Q: What surface of the target does this binder cover?

A: The target is a gamma-glutamylcyclotransferase AIG2-like domain-containing protein from Bacteroidota. The binder, a nanobody, covers a patch rich in aromatic side chains and glutamates. All structures and effects here come from computation, with no experimental measurement.

Q: The target sequence is: MQTSHLFVYGSLLSGFQSQAYEYIRKYFRLLGEATVNGTMYDMGEFPVVVPQKTGRVVRGELYQIINENEFSFAMAQLDDYEGLYPEEGEAVYYEREAVDVSFNNETLTAWVYWYNRDVSEKRIVESGDMREYLKGNKA

The starting nanobody is: DVQLQASGGGSVQAGGSLRLSCVASQNISRFLALGWYRQVPGSQRERVALIYKDIIEYAGSVEGRFTISRDNAKNSIYLQMNNLKPEDSAVYYCRADGLEAYWGQGTQVTVSS

Backbone model:
């Protein structure tokens, strides 16, 4: 275990107030806005983020575990939410990795959930920001 | 492969309600996105509602009137359509996105004034 920080860029963002976010805020404290080196792609109906180095960043939020003794339990819940425990015959769409993130002009190591499937031929989302992507798709 | 079977369409007066159902042949908990689309003859299918993880999005024309939901135990996706208008008349299709996209066969909704 390399870190007890978590970087999120999708449904766990505080602004979405998802069920998963409400559960996770019991264990993690929001530190603020952060970025990670990575590339966001438009899959047609939803965006994904991969660790591909294209000189781009993904915008998101950095979190810190409140109680270190609860980190493993909290991450197990997130792993389940992200589908890292597939049922028989199901694909795994996400994996997590501890990587450097930029926060307040400092570098911190944080866990990130990456999309782990093919993005060939997909359009890059230049903003790298899920919130901007979703605004652009509203009719 | 995944099979989706949509039902619940029918005829209703303006202002009425309908509940569409879509049953999947596999666990829906592992799809990246689940949605409802509609199509009027001669037009492209338009997205009406989408669940992507815990993010829910609606087309502006139906926001506040339609509710998408899921029941993982029943492998089912629903669209509750309230305060229906004649312009909501269309064939409605459910869609599930995983490694590939899967479509239901469609169910007709007809709203008379």
């Amino acid at each position: 275990m390399q870190t007890s920080h978590l970087f999120v860029y999708g449904s766990l963002l505080s602004g979405f107030q998802s069920q998963a976010y409400e559960y996770i805020r019991k264990y993690f404290r929001l530190l603020g806005e952060a970025t990670v080196n990575g590339t966001m792609y438009d899959m047609g109906e939803f965006p994904v983020v991969v660790p591909q180095k294209t000189g781009r960043v993904v915008r998101g939020e950095l979190y810190q575990i409140i109680n270190e003794n609860e980190f493993s339990f909290a991450m197990a819940q997130l792993d389940d939410y992200e589908g890292l425990y597939p049922e028989e015959g199901e694909a795994v769409y996400y994996e997590r990795e501890a990587v450097d993130v930029s926060f307040n002009n400092e570098t911190l190591t944080a866990w990130v959930y990456w999309y782990n499937r093919d993005v060939s031929e997909k359009r890059i989302v230049e903003s790298g920001d899920m919130r901007e992507y979703l605004k652009g798709n509203k009719a | 492969d995944v099979q989706l079977q949509a039902s619940g369409g029918g005829s209703v007066q303006a202002g009425g309600s309908l509940r569409l159902s879509c049953v999947a042949s596999q666990n829906i908990s592992r799809f990246l996105a689940l949605g409802w689309y509609r199509q009027v003859p001669g037009s492209q299918r338009e997205r009406v509602a989408l669940i992507y993880k815990d993010i829910i999005e609606y087309a502006g024309s139906v926001e506040g009137r339609f509710t998408i939901s899921r029941d993982n135990a029943k492998n089912s996706i629903y669209l509750q359509m309230n305060n229906l208008k004649p312009e909501d008349s269309a064939v409605y299709y459910c869609r599930a996105d995983g490694l590939e996209a899967y479509w239901g066969q469609g169910t007709q909704v007809t709203v008379s004034s």

How do I follow the comparisons?

A: Numbering is sequential along each chain, not by an antibody scheme. Each mutant is made from, and compared with, the best design so far, called the template. Residues are the binder's unless identified as the target's.

Q: What do Tyr52Met and Asp54Val do in CDR2?

A: Predicted affinity falls sharply. In the template, Tyr52 rests against target Phe46 and Met130 and hydrogen-bonds to the target's Tyr94 and Pro47 backbone, while Asp54 bonds to the backbone of target Ala20. Neither new side chain can make such bonds, which may matter, but the mutant cannot be placed reliably.

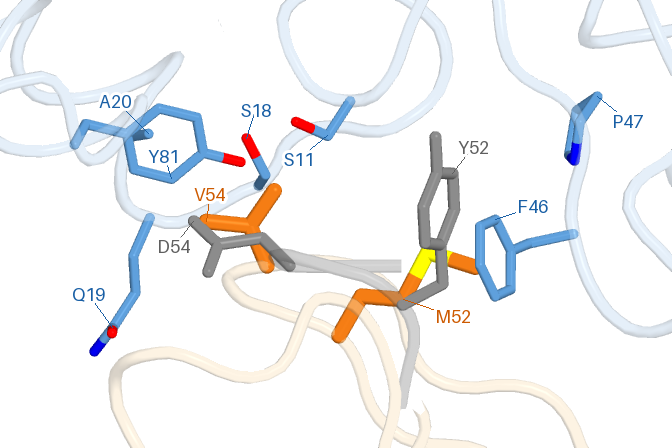
Tyr52Met and Asp54Val laid onto the template's pose near target Ala20, Phe46 and Pro47, with old side chains gray, new ones orange and target residues blue. Dashes in these pictures mark polar contacts in a single prediction; a bond that most other predictions lack is treated as absent in the text.

Q: What about Asn27Arg in CDR1 with Ile55Leu in CDR2?

A: This mutant is predicted to bind better and becomes the template. Asn27 has no stable partner, whereas Arg27 forms salt bridges with target Glu87 and Glu90. Leu55 keeps isoleucine's contacts with target Ser11 and Phe16 but loses target Leu134. Charge pairing is a plausible reason, though neither edit is isolated.

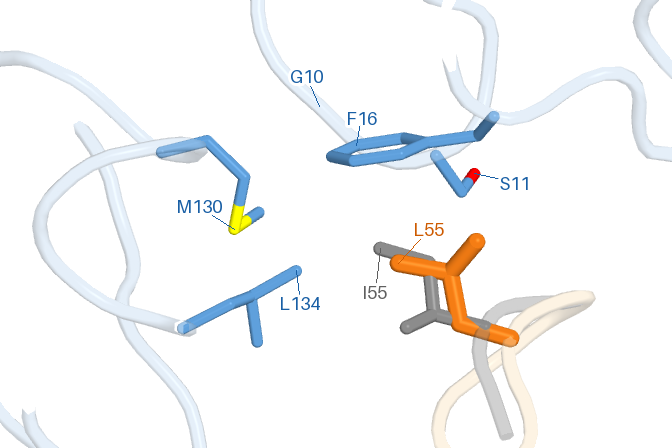
Ile55Leu beside target Ser11, Phe16 and Leu134.

Q: And Tyr52Gly with Lys53Ser?

A: Predicted binding is far worse, and no dependable pose emerges. Glycine removes the aromatic ring. Serine probably cannot replace Lys53, which lies along target Tyr81 and Tyr94 and pairs its charge with target Glu82.

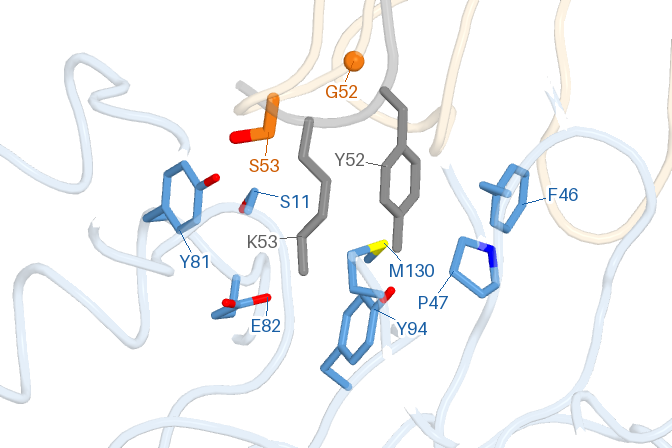
Tyr52Gly and Lys53Ser laid onto the template's pose near target Phe46, Glu82 and Tyr94.

Q: How do Arg27Tyr and Tyr52Ser fare?

A: Predicted affinity falls steeply, leaving the binder's placement uncertain. Tyrosine lacks the charge for Arg27's salt bridges, and serine is probably too small to span target Phe46 and Met130. Either loss could contribute.

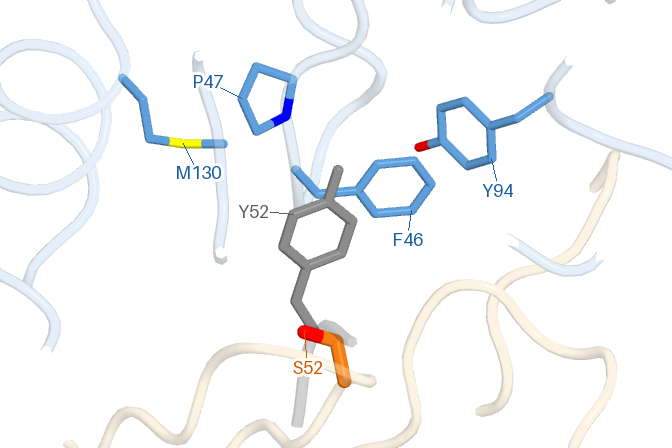
Tyr52Ser laid onto the template's pose near target Phe46 and Met130.

Q: What does Ala33Ser do in CDR1?

A: It is predicted to bind far worse. Both residues touch target Phe46, and Arg30 even gains a hydrogen bond to the backbone of target Gly89. The contacts do not explain the drop.

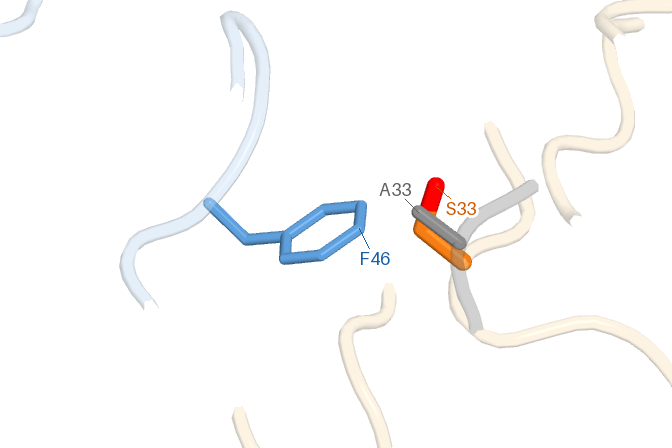
Ala33Ser beside target Phe46.

Q: What about Asp54Asn with Leu99Ile in CDR3?

A: Predicted affinity falls. Asn54 trades the backbone bond with target Ala20 for hydrogen bonds to target Ser11, Ser18 and Tyr81. Ile99 retains leucine's contacts with target Ala91, Tyr93 and Arg117. The cause is unclear, but new hydrogen bonds evidently guarantee no gain.

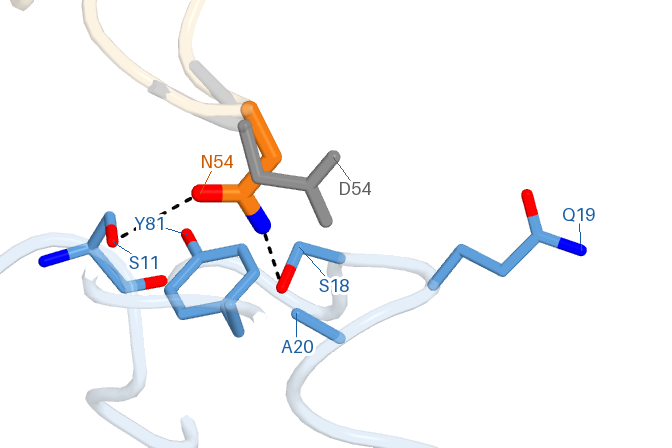
Asp54Asn among target Ser11, Ser18, Ala20 and Tyr81.

Q: And Tyr52Gly by itself?

A: The mutant is predicted to bind far worse and has no trustworthy pose. This isolates position 52, suggesting that the tyrosine's fit against target Phe46 and Met130 anchors the interface, although glycine may also loosen the loop.

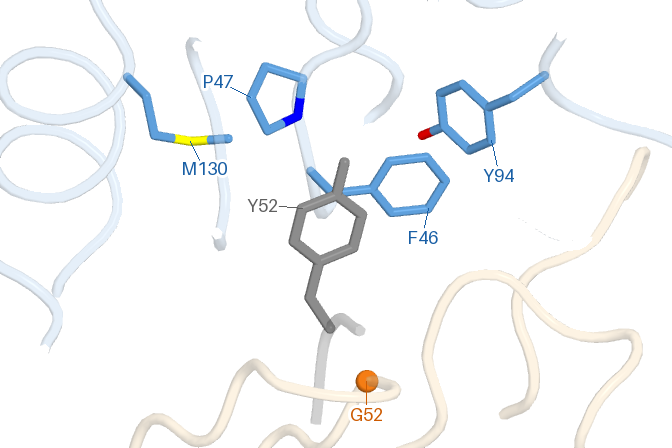
Tyr52Gly laid onto the template's pose near target Phe46, Pro47, Tyr94 and Met130.

Q: What happens with Leu32Tyr in CDR1 and Leu99Phe?

A: A large fall in predicted affinity follows. Leu32 nestles among target Phe46, Tyr93 and Tyr94, and Leu99 also meets target Tyr93. Bulkier rings may crowd this area, but the mutant's structure is too uncertain to tell.

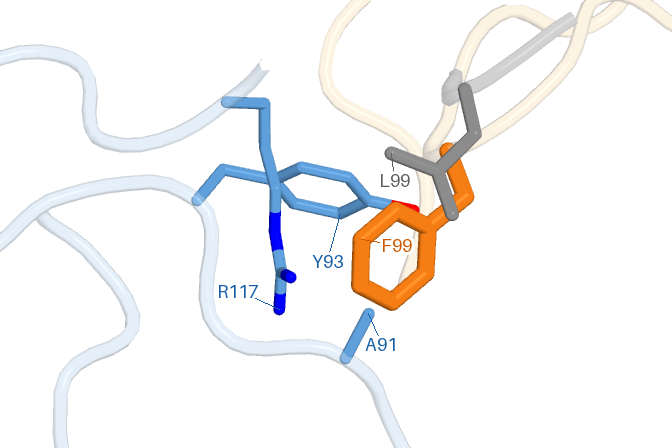
Leu99Phe near target Ala91, Tyr93 and Arg117.

Q: How about Leu50Phe in CDR2 and Asp97Glu in CDR3?

A: Predicted binding is worse. Leu50 only grazes target Glu45, while Phe50 presses against target Glu45 and Phe46. Position 97 stays against target Phe46, but Arg95 loses a salt bridge with target Glu45. The added bulk may disturb that pairing.

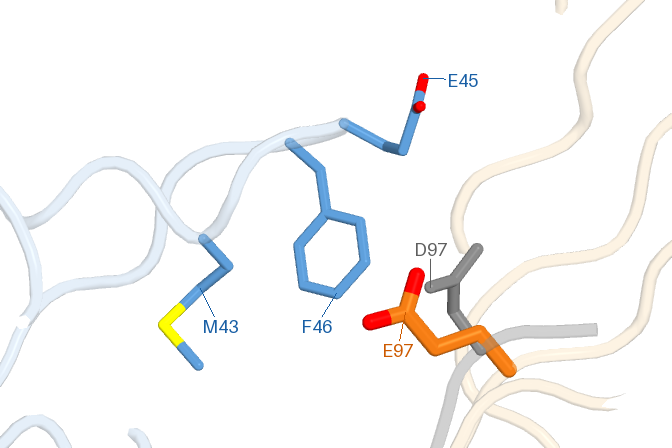
Asp97Glu near target Met43, Glu45 and Phe46.

Q: And Asp97Gln with Leu99Ala?

A: Predicted affinity rises, and both edits enter the template. Gln97 still touches target Phe46 and adds a hydrogen bond to the backbone of target Met43, while Asp54 gains one to target Tyr81. Ala99 gives up most of leucine's contact. Removing a negative charge near target Glu45 may help, though the edits' effects cannot be separated.

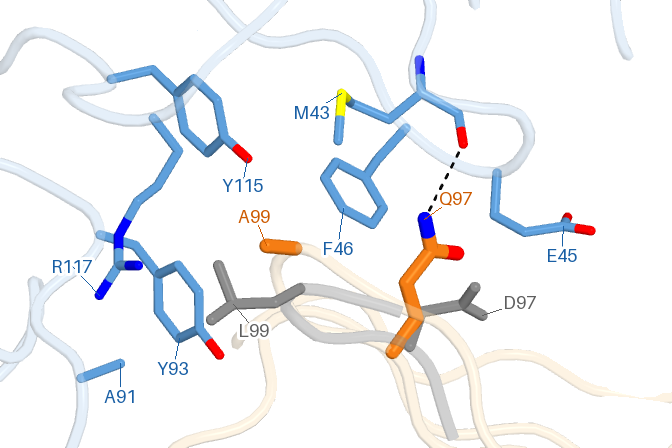
Asp97Gln and Leu99Ala near target Met43, Glu45, Phe46 and Tyr93.

Q: What does Ala33Ser do on this template?

A: Predicted affinity is essentially unchanged, and alanine stays. Either residue again touches target Phe46. The earlier penalty therefore seems to depend on the surrounding design, rather than on the hydroxyl alone.

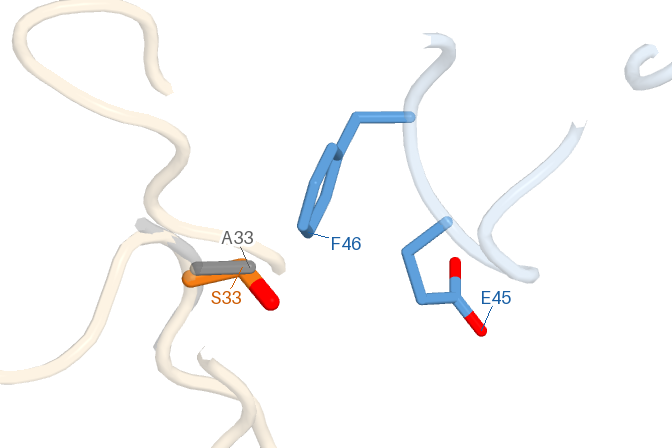
Ala33Ser near target Glu45 and Phe46.

Q: What about Glu57Phe in CDR2?

A: It is predicted to bind better and is carried forward. Glu57 makes no lasting contact, but Phe57 reaches target Leu134. Covering that hydrophobic side chain with a nonpolar ring probably explains the gain.

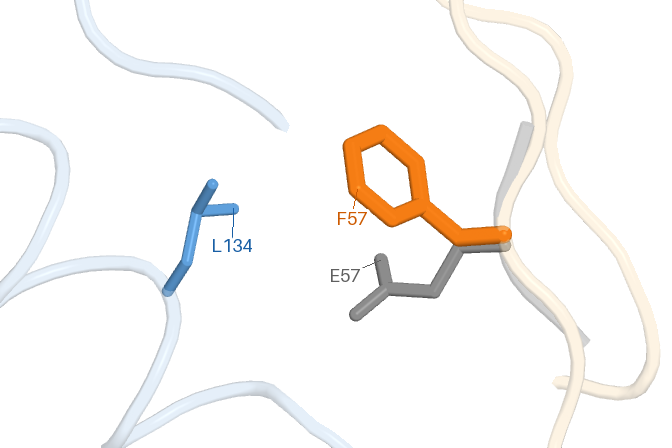
Glu57Phe beside target Leu134.

Q: And Leu55Pro with Gly98Ser in CDR3?

A: Predicted binding stays about level, so the template stands. Pro55 keeps the contacts with target Ser11, Phe16 and Ser18, and Ser98 settles against target Tyr93, which glycine only brushes. Changes elsewhere may cancel out: for example, Arg27 gains a salt bridge with target Glu90 as Ser29 loses its hydrogen bond there.

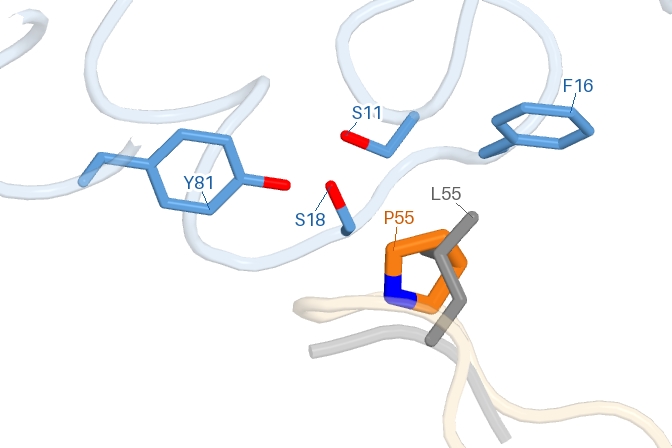
Leu55Pro near target Ser11, Phe16 and Ser18.

Q: What comes of Ser29Arg in CDR1 and Arg95Ile in CDR3?

A: Predicted affinity rises, making this the template. Arg29 replaces serine's hydrogen bond to target Glu90 with salt bridges to target Glu87 and Glu90. Ile95 sits against target Glu45, which Arg95 by now hardly reaches, and Gln97 gains a bond to that glutamate's backbone. Both charge pairing and closer packing may contribute.

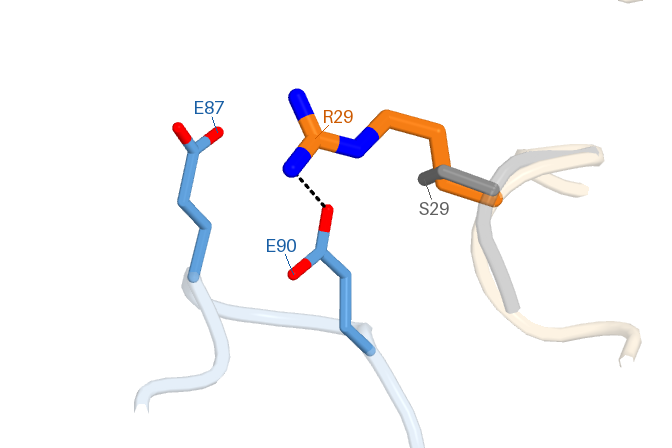
Ser29Arg beside target Glu87 and Glu90.

Q: How do Leu32Pro and Tyr52Ser fare?

A: The mutant is predicted to bind far worse. Pro32 still meets target Phe46 and Tyr93 but loses target Tyr94. Ser52 loses target Met130 and scarcely reaches target Phe46. Thinner packing on this aromatic patch is a likely cause.

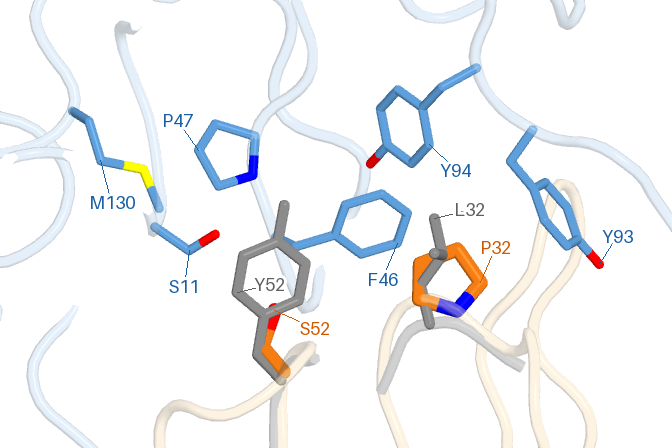
Leu32Pro and Tyr52Ser near target Phe46, Tyr93, Tyr94 and Met130.

Q: What about Arg27Lys with Leu50Phe?

A: Predicted affinity falls. Lys27 keeps the charge but loses arginine's salt bridge to target Glu87 and its bond to the backbone of target Glu88. Phe50 touches target Glu45 less than leucine does here. Both mutants carrying Phe50 lose ground, but neither isolates it.

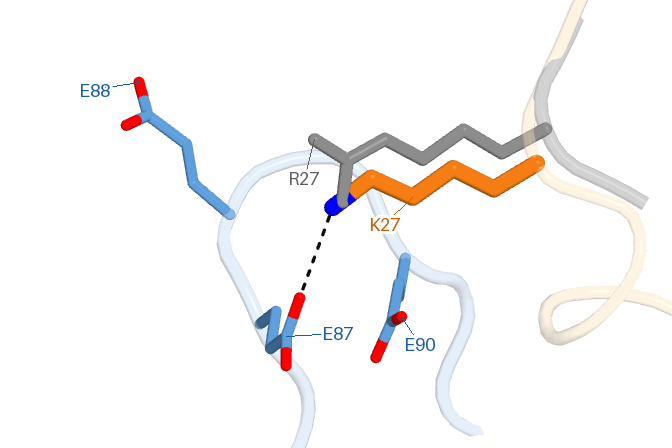
Arg27Lys near target Glu87, Glu88 and Glu90.

Q: And Arg29Lys?

A: Predicted affinity holds about steady, and arginine stays. Lysine preserves the salt bridges with target Glu87 and Glu90, suggesting that either long, positive side chain serves here.

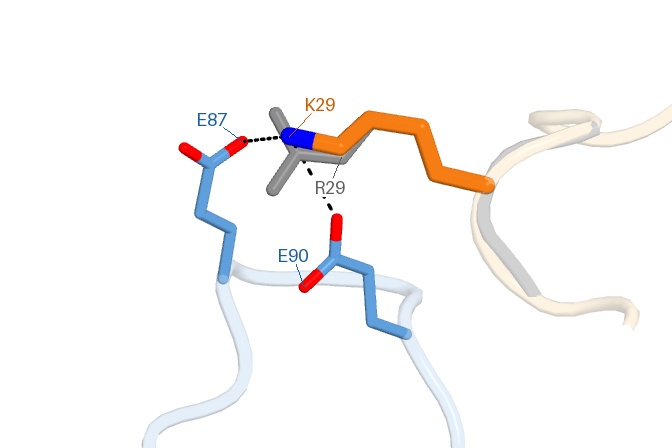
Arg29Lys beside target Glu87 and Glu90.

Q: Which design is best overall?

A: The template carrying Asn27Arg, Ser29Arg, Ile55Leu, Glu57Phe, Arg95Ile, Asp97Gln and Leu99Ala. It is predicted to bind far better than the start, with a confidently modelled interface.

Its sequence is: DVQLQASGGGSVQAGGSLRLSCVASQRIRRFLALGWYRQVPGSQRERVALIYKDLIFYAGSVEGRFTISRDNAKNSIYLQMNNLKPEDSAVYYCIAQGAEAYWGQGTQVTVSS

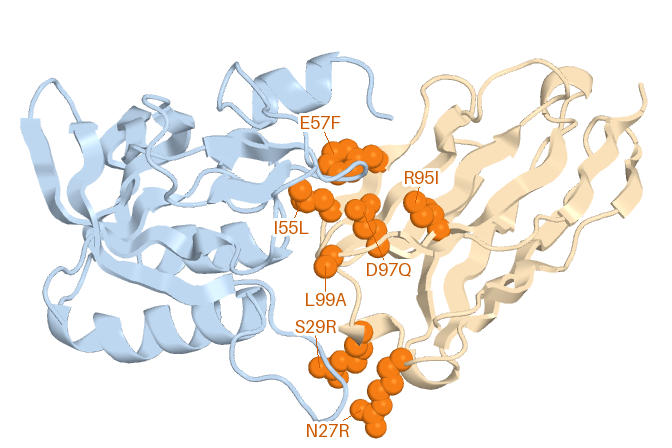
The whole final complex, with the target pale blue, the binder pale orange and side chains that differ from the start as orange spheres.

Q: What does this target want from a binder?

A: The predictions favor Tyr52 and Leu32 against the aromatic patch around target Phe46, with the clearest evidence for Tyr52. Nearby, the favored designs retain Lys53 to pair with target Glu82 and Asp54 for hydrogen bonds.

They also favor positive side chains facing target Glu87 and Glu90, with arginine at 27 and arginine or lysine at 29, and a hydrophobic ring at 57 against target Leu134. Around target Glu45, framework Tyr37 and Arg47 supply polar contacts, though neither is varied, alongside neutral Ile95 and Gln97. Position 99 can be small.

The predictions argue against shrinking Tyr52 and, less firmly because the edits come in pairs, against aromatic bulk at 32, 50 or 99. Alanine is the safer choice at 33, where serine is at best neutral.